# An antibody Fv against a DUF2442 protein

The target is a DUF2442 domain-containing protein from a Flavobacteriales bacterium, and the sequence used may be one domain of it.

Target sequence: MSTRKPIIQDPVNALIREHGVRITAVHAIKDANLLLVMLNSGRLEFPLDSFQRLAKATAAQLSRYELLPDGAGVEWPELDEHLSLRGFLLSTMSRMLTRPTRTVSRRSKRAVA

The binder is an antibody Fv with heavy and light variable domains.

Starting design: VH: EVQLVESGGGLIQPGGSLRLSCAASGFTFSSYRMSWVRQAPGKGLEWVSVIRSKGDTDYADSVKGRFTISRDNSKNTLYLQMSSLRAEDTAVYYCAREHYLMLAYWGQGTMVTVSS VL: DIQMTQSPFTLSASVGDRVTITCRASQSISNDVNWYQQKPGKAPKLLIYAAFYLQSGVPSRFSGSESGTDFTLTISSLQPEDFATYYCQQDYQLPYTFGQGTKVEIK

Folding the sequences together gives this model.
Amino acid sequence: MSTRKPIIQDPVNALIREHGVRITAVHAIKDANLLLVMLNSGRLEFPLDSFQRLAKATAAQLSRYELLPDGAGVEWPELDEHLSLRGFLLSTMSRMLTRPTRTVSRRSKRAVA
Amino acid sequence: EVQLVESGGGLIQPGGSLRLSCAASGFTFSSYRMSWVRQAPGKGLEWVSVIRSKGDTDYADSVKGRFTISRDNSKNTLYLQMSSLRAEDTAVYYCAREHYLMLAYWGQGTMVTVSS
Amino acid sequence: DIQMTQSPFTLSASVGDRVTITCRASQSISNDVNWYQQKPGKAPKLLIYAAFYLQSGVPSRFSGSESGTDFTLTISSLQPEDFATYYCQQDYQLPYTFGQGTKVEIK
């Protein structure tokens, strides 16, 4: 067995690559305060109001999203909101291990925001 | 098909002003973040400015206070108003549409030369 | 500002060679790195996004990887059309910043 130190890598990204995990669709259900993130391997559920830009949007605006080609993320261009698969998975794992956390938007538009 | 066509480049003296335009087609222009990126001759790429779908903007420190990015959604056109131009502003200026923050679609660029 | 330090600046290679280009971020930036190819007189073309995903239409000989703040673009078997300049770029925060570029030249 090799005795070399392993190369440091992002364990979430490694799991995504190893298992081919991707987002296949999202469904925002305003009346239920629910964002469903569909994966090729299952689904994730989040409170819709944990995403400030989505919570303020109309149902029509929420239906106008785009997936990255490999399902690595989802964009609502009209809402300037960009959420990553890695971020969804990390938030889910944090909730299961500790306490509920909000998925942070991949981009604050300014360095401090 | 997303198309971006820049225009308005040329030769200008230091201290002068120039407005670049980017004509956009093939997508819902008003919904997307748009950026300007420049490249000095023989040099690398430098991000210049972004305007978001809601109209808010950000600038690189090197151009802040001298350049103004704007958009006219009724004309599907992005603008860069440049003033107090300096020799170091000499570059090809690219218009880019962002997709998930990536600079995924680029125009062919317009050359701005700032020289005495 | 996040500095992206790219190496090498110039690389000479033959068709069929394995080519590796490295980019280091001055801070942790997750996997928020894109790679671009630029040929003379042309606009940059997006190859890789989020460190390791191939943009649509990009040949499978291109790949990306990450380890901490180090990011790598690999061309497994260089083709004649791959002689170009390559840039890494972070989109983790504004201002977006690019590496200095790596020119891949024919040996």

The site includes a strand running through target G73, V74 and E75, another through H82, L83 and S84, and neighboring loops and helices. Acidic E66, E78 and D80 lie toward the heavy chain, while N13 and R17 face the light chain. Numbering is sequential along each chain and follows no antibody scheme.

Every structure and binding effect described here is computed, not measured. Each variant is built on the working design, the best so far, and compared with it.

## Heavy H99R

With heavy H99R, predicted binding to the target goes up. In CDR-H3, the histidine hydrogen-bonds to target E66 and E75 and rests against L68, whereas the arginine only grazes L68 and E75. These contacts do not explain the gain, although a positive charge may suit the acidic surroundings even without a salt bridge. H99R enters the working design.

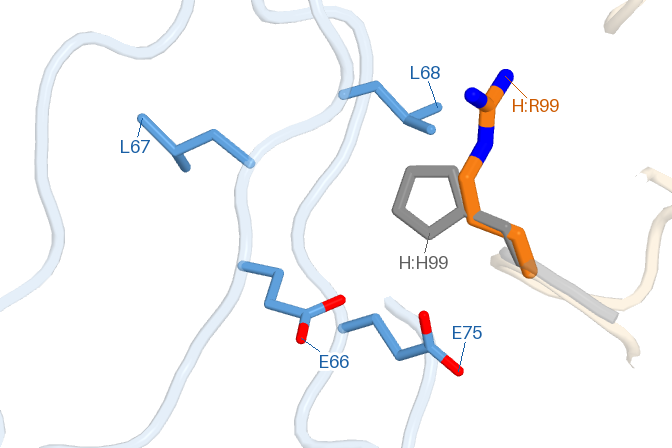
Heavy H99R near target E66, L68 and E75, with the old side chain in gray, the new one in orange and target residues in blue. These views use one predicted model apiece and draw its polar contacts as dashes; the description keeps to bonds found in a majority of the models.

## Heavy Y100F

The computed change in binding for heavy Y100F is essentially nil. This CDR-H3 tyrosine lies against target L68, G73, V74, E75, H82, L83 and S84, and hydrogen-bonds to the backbone of the last two. Phenylalanine gives up those bonds but keeps the packing and the bond from its own backbone to E75, and also reaches K109. The ring therefore seems to matter more than the hydroxyl. The working design keeps tyrosine.

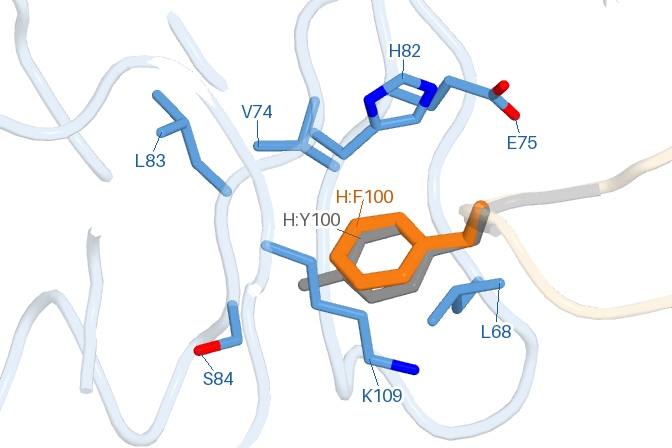
Heavy Y100F among target L68, V74, E75, H82, L83 and S84.

## Heavy Y100F + light N31Y

With heavy Y100F + light N31Y in place, the binder is predicted to underperform the working design. Phenylalanine again keeps most of the ring's packing. In CDR-L1, the new tyrosine presses against target N13 and R86, which asparagine only brushes. Light E66 loses its hydrogen bond to N13, along with its proximity to the like-charged target D10. Since Y100F alone is neutral, N31Y is the likelier cause, perhaps because its bulk disturbs the arrangement around N13. Neither substitution is kept.

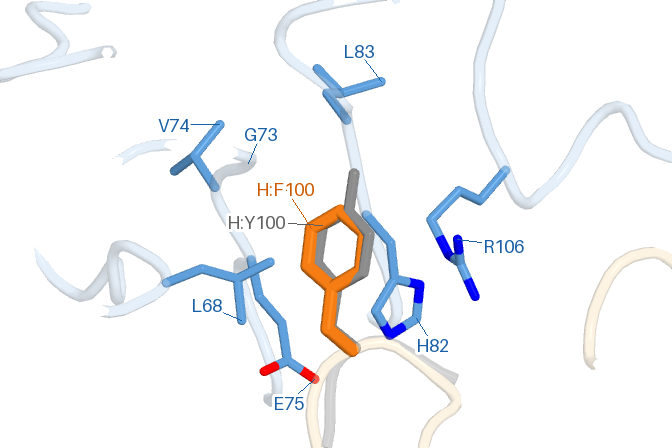
Heavy Y100F, from the paired variant, with target L68, G73, V74, H82, L83 and R106.

## Heavy S53R

Heavy S53R greatly weakens modelled binding. The CDR-H2 serine hydrogen-bonds to the backbone of target P77 and E78. Arginine lies against E78 without forming a salt bridge, and new CDR-H3 packing on L68 and P69 does not compensate. A position this close to the target backbone may have little room for a long side chain, however suitable its charge. Serine stays.

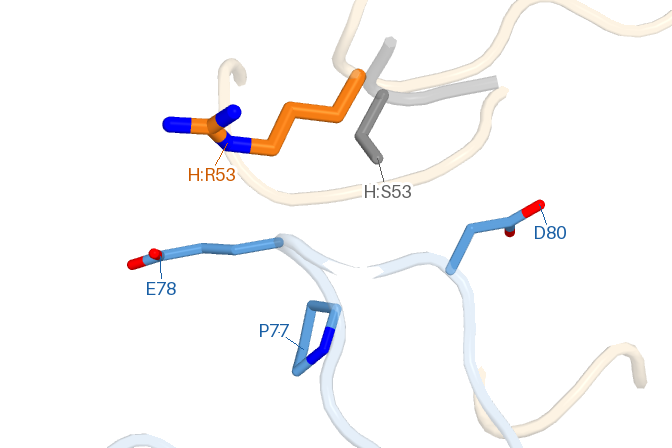
Heavy S53R beside target P77, E78 and D80.

## Heavy Y32K

The heavy Y32K variant is expected to gain affinity. In CDR-H1, tyrosine hydrogen-bonds to target E66 and packs against E66 and P77, and lysine replaces these contacts with a salt bridge to E66. Heavy R99 also settles onto L68 and P69, and the heavy Y100 backbone gains a bond to H82, while heavy S53 loses its bond to E78. Pairing directly with the carboxylate plausibly outweighs the lost ring. Y32K joins H99R in the working design.

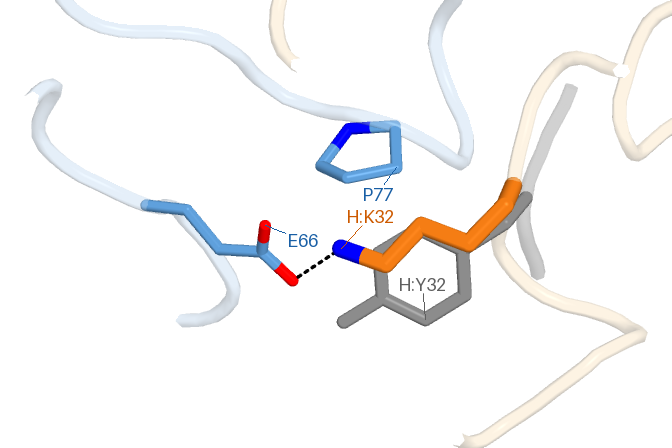
Heavy Y32K with target E66 and P77.

## Heavy M102L + light Y92Q

With heavy M102L + light Y92Q, the models suggest that the binder holds the target less avidly. Methionine in CDR-H3 packs against target L68, but leucine scarcely reaches it, and heavy R99 loses its L68 contact too. In CDR-L3, both tyrosine and glutamine only skim target R106 and S108. The light chain gains contacts with I8 and N13. Thinner packing around L68 could contribute to the loss, but the two substitutions cannot be separated. Both are dropped.

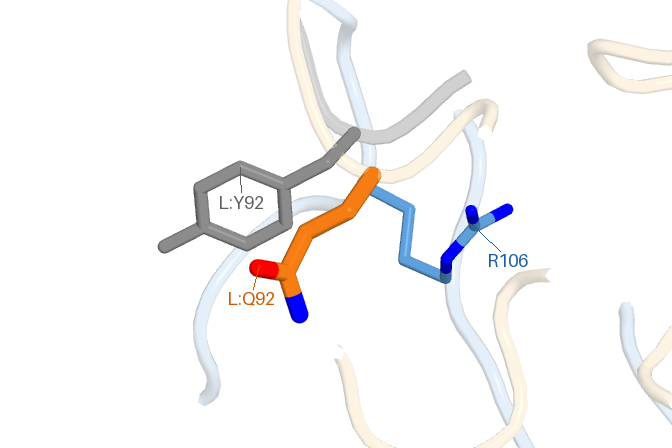
Light Y92Q near target R106.

## Heavy Y100D

If heavy Y100D is made, predicted binding falls sharply. Tyrosine nestles among target L68, G73, V74, H82 and L83, whereas the aspartate variant has no reliably modelled placement, so its contacts cannot be described. A short, charged side chain presumably cannot fill the space that either aromatic ring occupies, and nearby target E75 may repel it. Tyrosine stays.

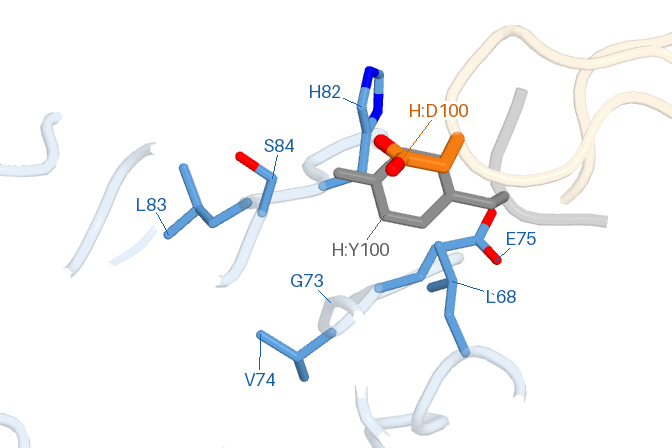
Heavy Y100D with target L68, G73, V74, E75, H82, L83 and S84.

## Heavy L101A

The computed effect of heavy L101A is a large decrease in binding. This CDR-H3 leucine packs against target H82 and R107, while alanine makes only glancing contact with H82. Heavy Y100 gains some packing on S84, but a methyl group is probably too small to cover the histidine. Leucine is retained.

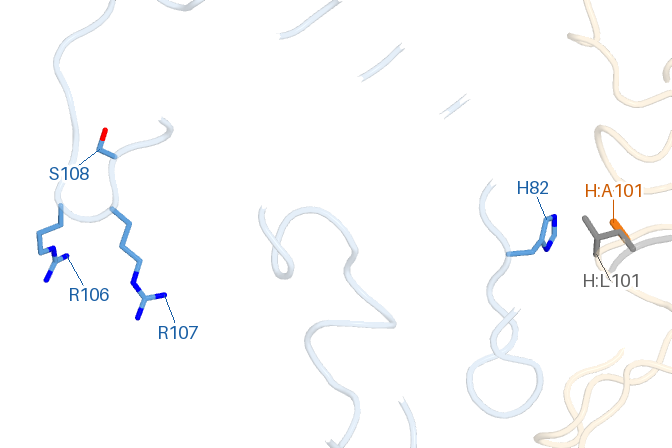
Heavy L101A beside target H82, R106, R107 and S108.

## Light F52L

With light F52L in place, the binder falls short of the working design in predicted binding. The CDR-L2 phenylalanine lies across target N13 and R17 on a helix, and leucine keeps only a faint contact with R17. A flat ring can stack against amide and guanidinium groups, which may be why a branched aliphatic side chain serves less well. Phenylalanine stays.

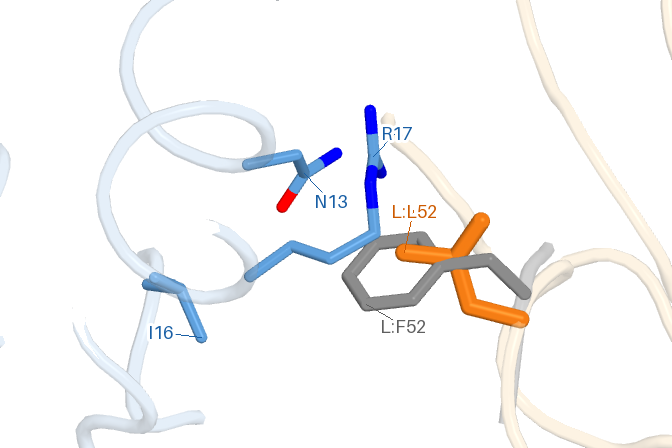
Light F52L facing target N13, I16 and R17.

## Heavy L101I

Heavy L101I markedly weakens computed binding. Isoleucine still packs against target H82, but the R107 contact disappears, the binder shifts on the target, and heavy Y100 loses its backbone bond to H82. Isoleucine has leucine's size but branches closer to the backbone. Together with the alanine result, this suggests that the position needs both bulk and a particular shape. The substitution is discarded.

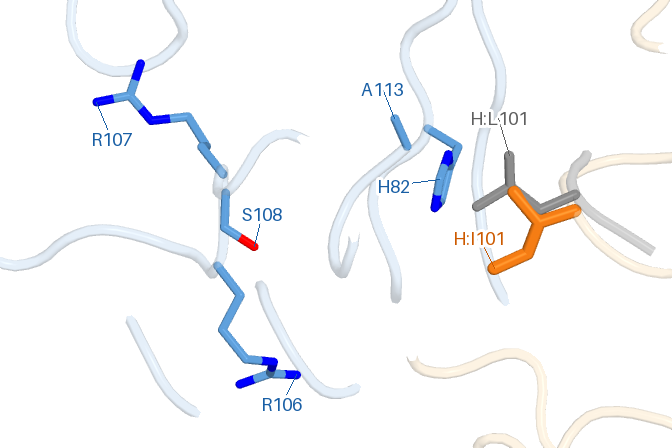
Heavy L101I with target H82, R106, R107 and S108.

## Light F52D

The light F52D variant is predicted to lose much of its affinity. Aspartate forms a salt bridge with target R17, but the ring's packing on N13 and R17 is gone, as is the contact of heavy M102 with L68. Burying a carboxylate costs hydration, and the ion pair apparently cannot replace a broad aromatic face. The working design is unchanged.

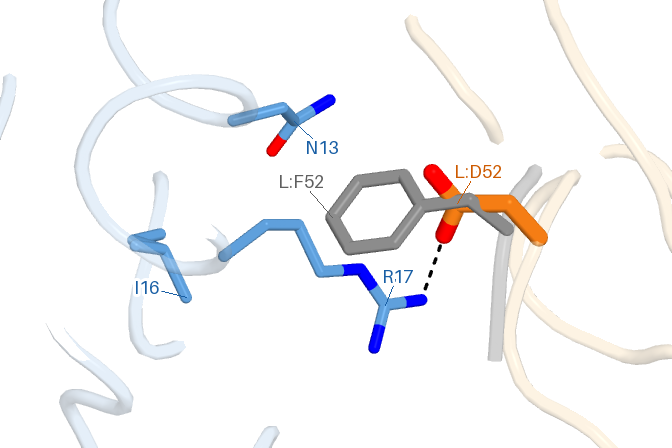
Light F52D facing target N13, I16 and R17.

## Heavy R52T + heavy L101W

With heavy R52T + heavy L101W, the binder is expected to hold the target far less avidly. In CDR-H2, arginine packs against target D80 and forms a salt bridge with it, while threonine hardly reaches it. Tryptophan keeps the H82 contact and trades R107 for R106 and R110. Packing also appears at P77 and N13. The lost ion pair, the oversized ring or both could be responsible, and neither substitution is carried forward.

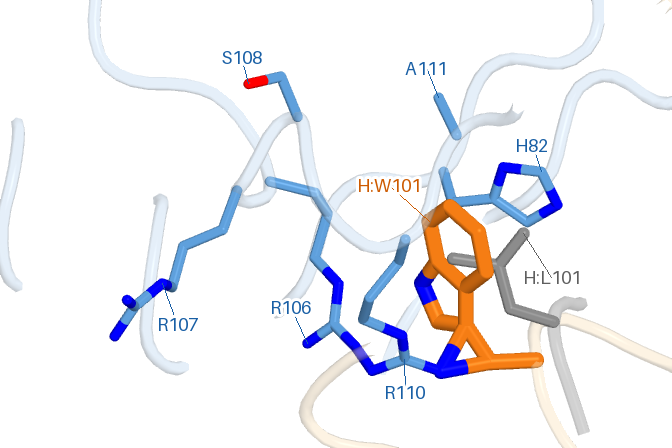
Heavy L101W with target H82, R106, R107, S108 and R110.

## Light Q93S

If light Q93S is made, predicted binding stays about where it is. The CDR-L3 glutamine only brushes target K109, and serine has no persistent contact. The position appears peripheral, with little to lose from a shorter polar side chain. The working design keeps glutamine.

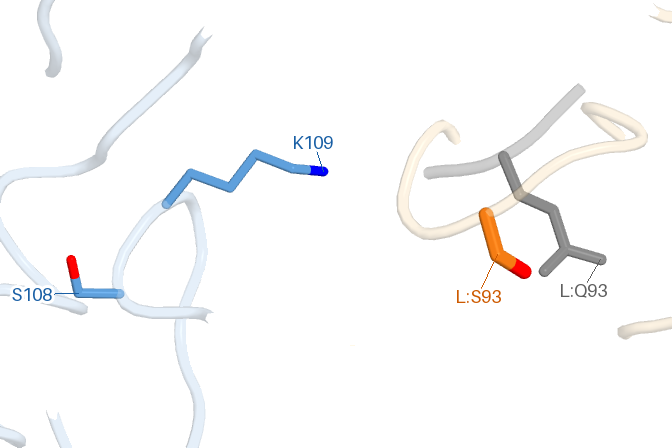
Light Q93S near target S108 and K109.

## Light D91E

The modelled change in binding for light D91E is a steep decrease. The CDR-L3 aspartate forms a salt bridge with R106 in the target's basic C-terminal tail, and its backbone hydrogen-bonds to S108. Glutamate loses both and pairs with K109 instead. The charge is unchanged, so the extra methylene probably spoils the local geometry. Aspartate stays.

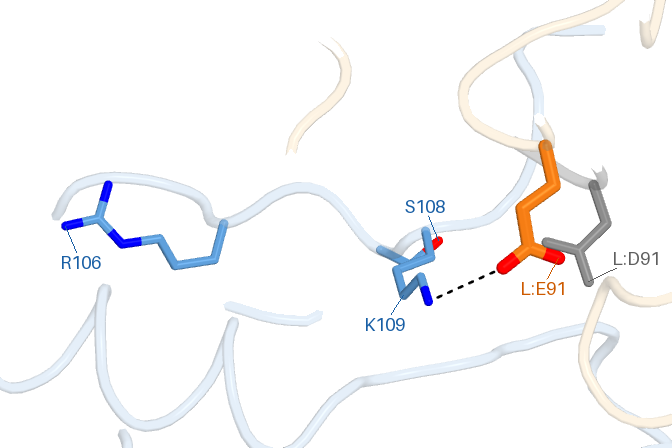
Light D91E with target R106, S108 and K109.

## Light L94V

With light L94V in place, the binder is predicted to fall far behind the working design. The CDR-L3 leucine packs against target S108 and K109, but the shorter valine makes no lasting contact. Heavy R52 also loses its salt bridge to target D80, and heavy D56 comes close to that like charge. Despite new packing at P77 and N13, the loss may reflect this disturbance in the other chain as well as the missing tail contacts. Leucine is retained.

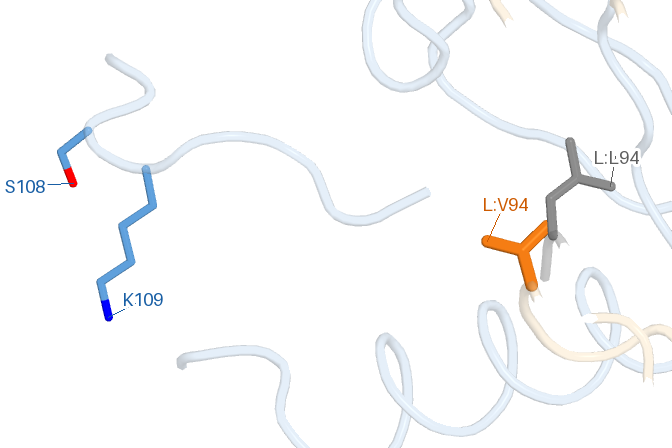
Light L94V near target S108 and K109.

## Heavy Y100K

Heavy Y100K severely weakens predicted binding. The tyrosine's packing and hydrogen bonds have no describable replacement, because the models cannot place this variant with confidence. Both charges now fare badly where phenylalanine is tolerated, which suggests a need for an uncharged ring against the target's strands. Tyrosine stays.

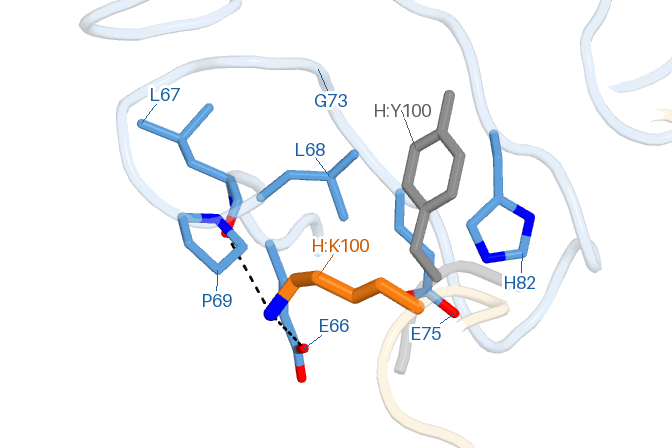
Heavy Y100K with target E66, L68, G73, E75 and H82.

## Heavy R33G

The heavy R33G variant is expected to lose affinity. This CDR-H1 arginine forms a salt bridge with target D80, and glycine makes no stable contact. Heavy K54 gains packing on E78, but the missing ion pair, perhaps with added loop flexibility, seems to count for more. Arginine is retained.

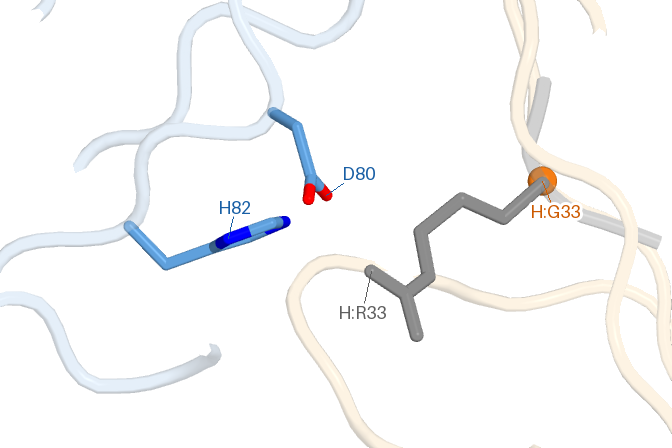
Heavy R33G near target D80 and H82.

## Heavy M102Q + light L54Y

With heavy M102Q + light L54Y, the models suggest that the binder holds the target more avidly. Glutamine gives up most of methionine's packing on target L68. In CDR-L2, leucine only grazes target D70, whereas tyrosine lies against R4 near the target's N-terminus. Light F52 gains packing on I8, and the light framework gains hydrogen bonds, from the F62 backbone to R4 and from S65 to the I7 backbone.

Bonds from heavy S53 to P77 and from light S30 to R86 are lost, while light E66 no longer sits close to the charge of D10. Broader engagement of the N-terminal segment is a plausible source of the gain, but neither substitution is tested alone. Both enter the working design.

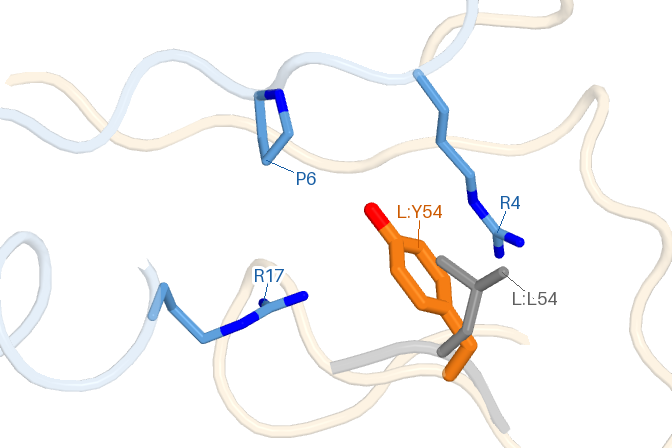
Light L54Y with target R4, P6 and R17.

## The resulting design

The best design carries heavy Y32K + H99R + M102Q and light L54Y. It is predicted to bind far better than the starting design, and its interface is modelled with confidence.

Final design: VH: EVQLVESGGGLIQPGGSLRLSCAASGFTFSSKRMSWVRQAPGKGLEWVSVIRSKGDTDYADSVKGRFTISRDNSKNTLYLQMSSLRAEDTAVYYCARERYLQLAYWGQGTMVTVSS VL: DIQMTQSPFTLSASVGDRVTITCRASQSISNDVNWYQQKPGKAPKLLIYAAFYYQSGVPSRFSGSESGTDFTLTISSLQPEDFATYYCQQDYQLPYTFGQGTKVEIK

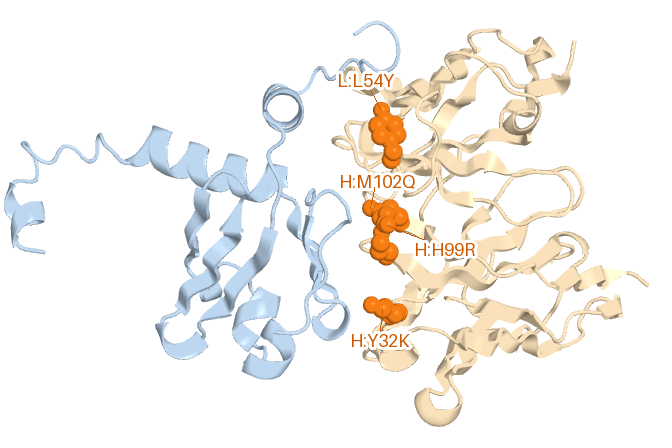
The whole final complex, with the target in pale blue, the binder in pale orange and the side chains that differ from the start as orange spheres.

## What this target wants from a binder

The predictions favor an aromatic ring at heavy 100, either tyrosine or phenylalanine, lying among target L68, G73, V74, H82 and L83. Beside it, they favor leucine at heavy 101 against H82. Positive side chains suit the surrounding acidic surface: lysine at heavy 32 pairs with E66, arginines at heavy 33 and 52 pair with D80, and arginine at heavy 99 lies over L68 and P69.

On the light chain, the models prefer phenylalanine at 52, against target N13 and R17. Tyrosine at light 54, with glutamine at heavy 102, accompanies extensive framework contact with the target's N-terminal segment. Light D91 and L94 are worth preserving, although their contacts with the target's tail are not among those of the final interface. Light 93 tolerates serine.

The predictions disfavor a charge at heavy 100, a smaller or differently branched residue at heavy 101, arginine at heavy 53, loss of the arginine at heavy 33 or the ring at light 52, and probably tyrosine at light 31. A new salt bridge is no assurance of better predicted binding when it displaces well-fitted contacts, and even conservative substitutions can be costly where shape matters.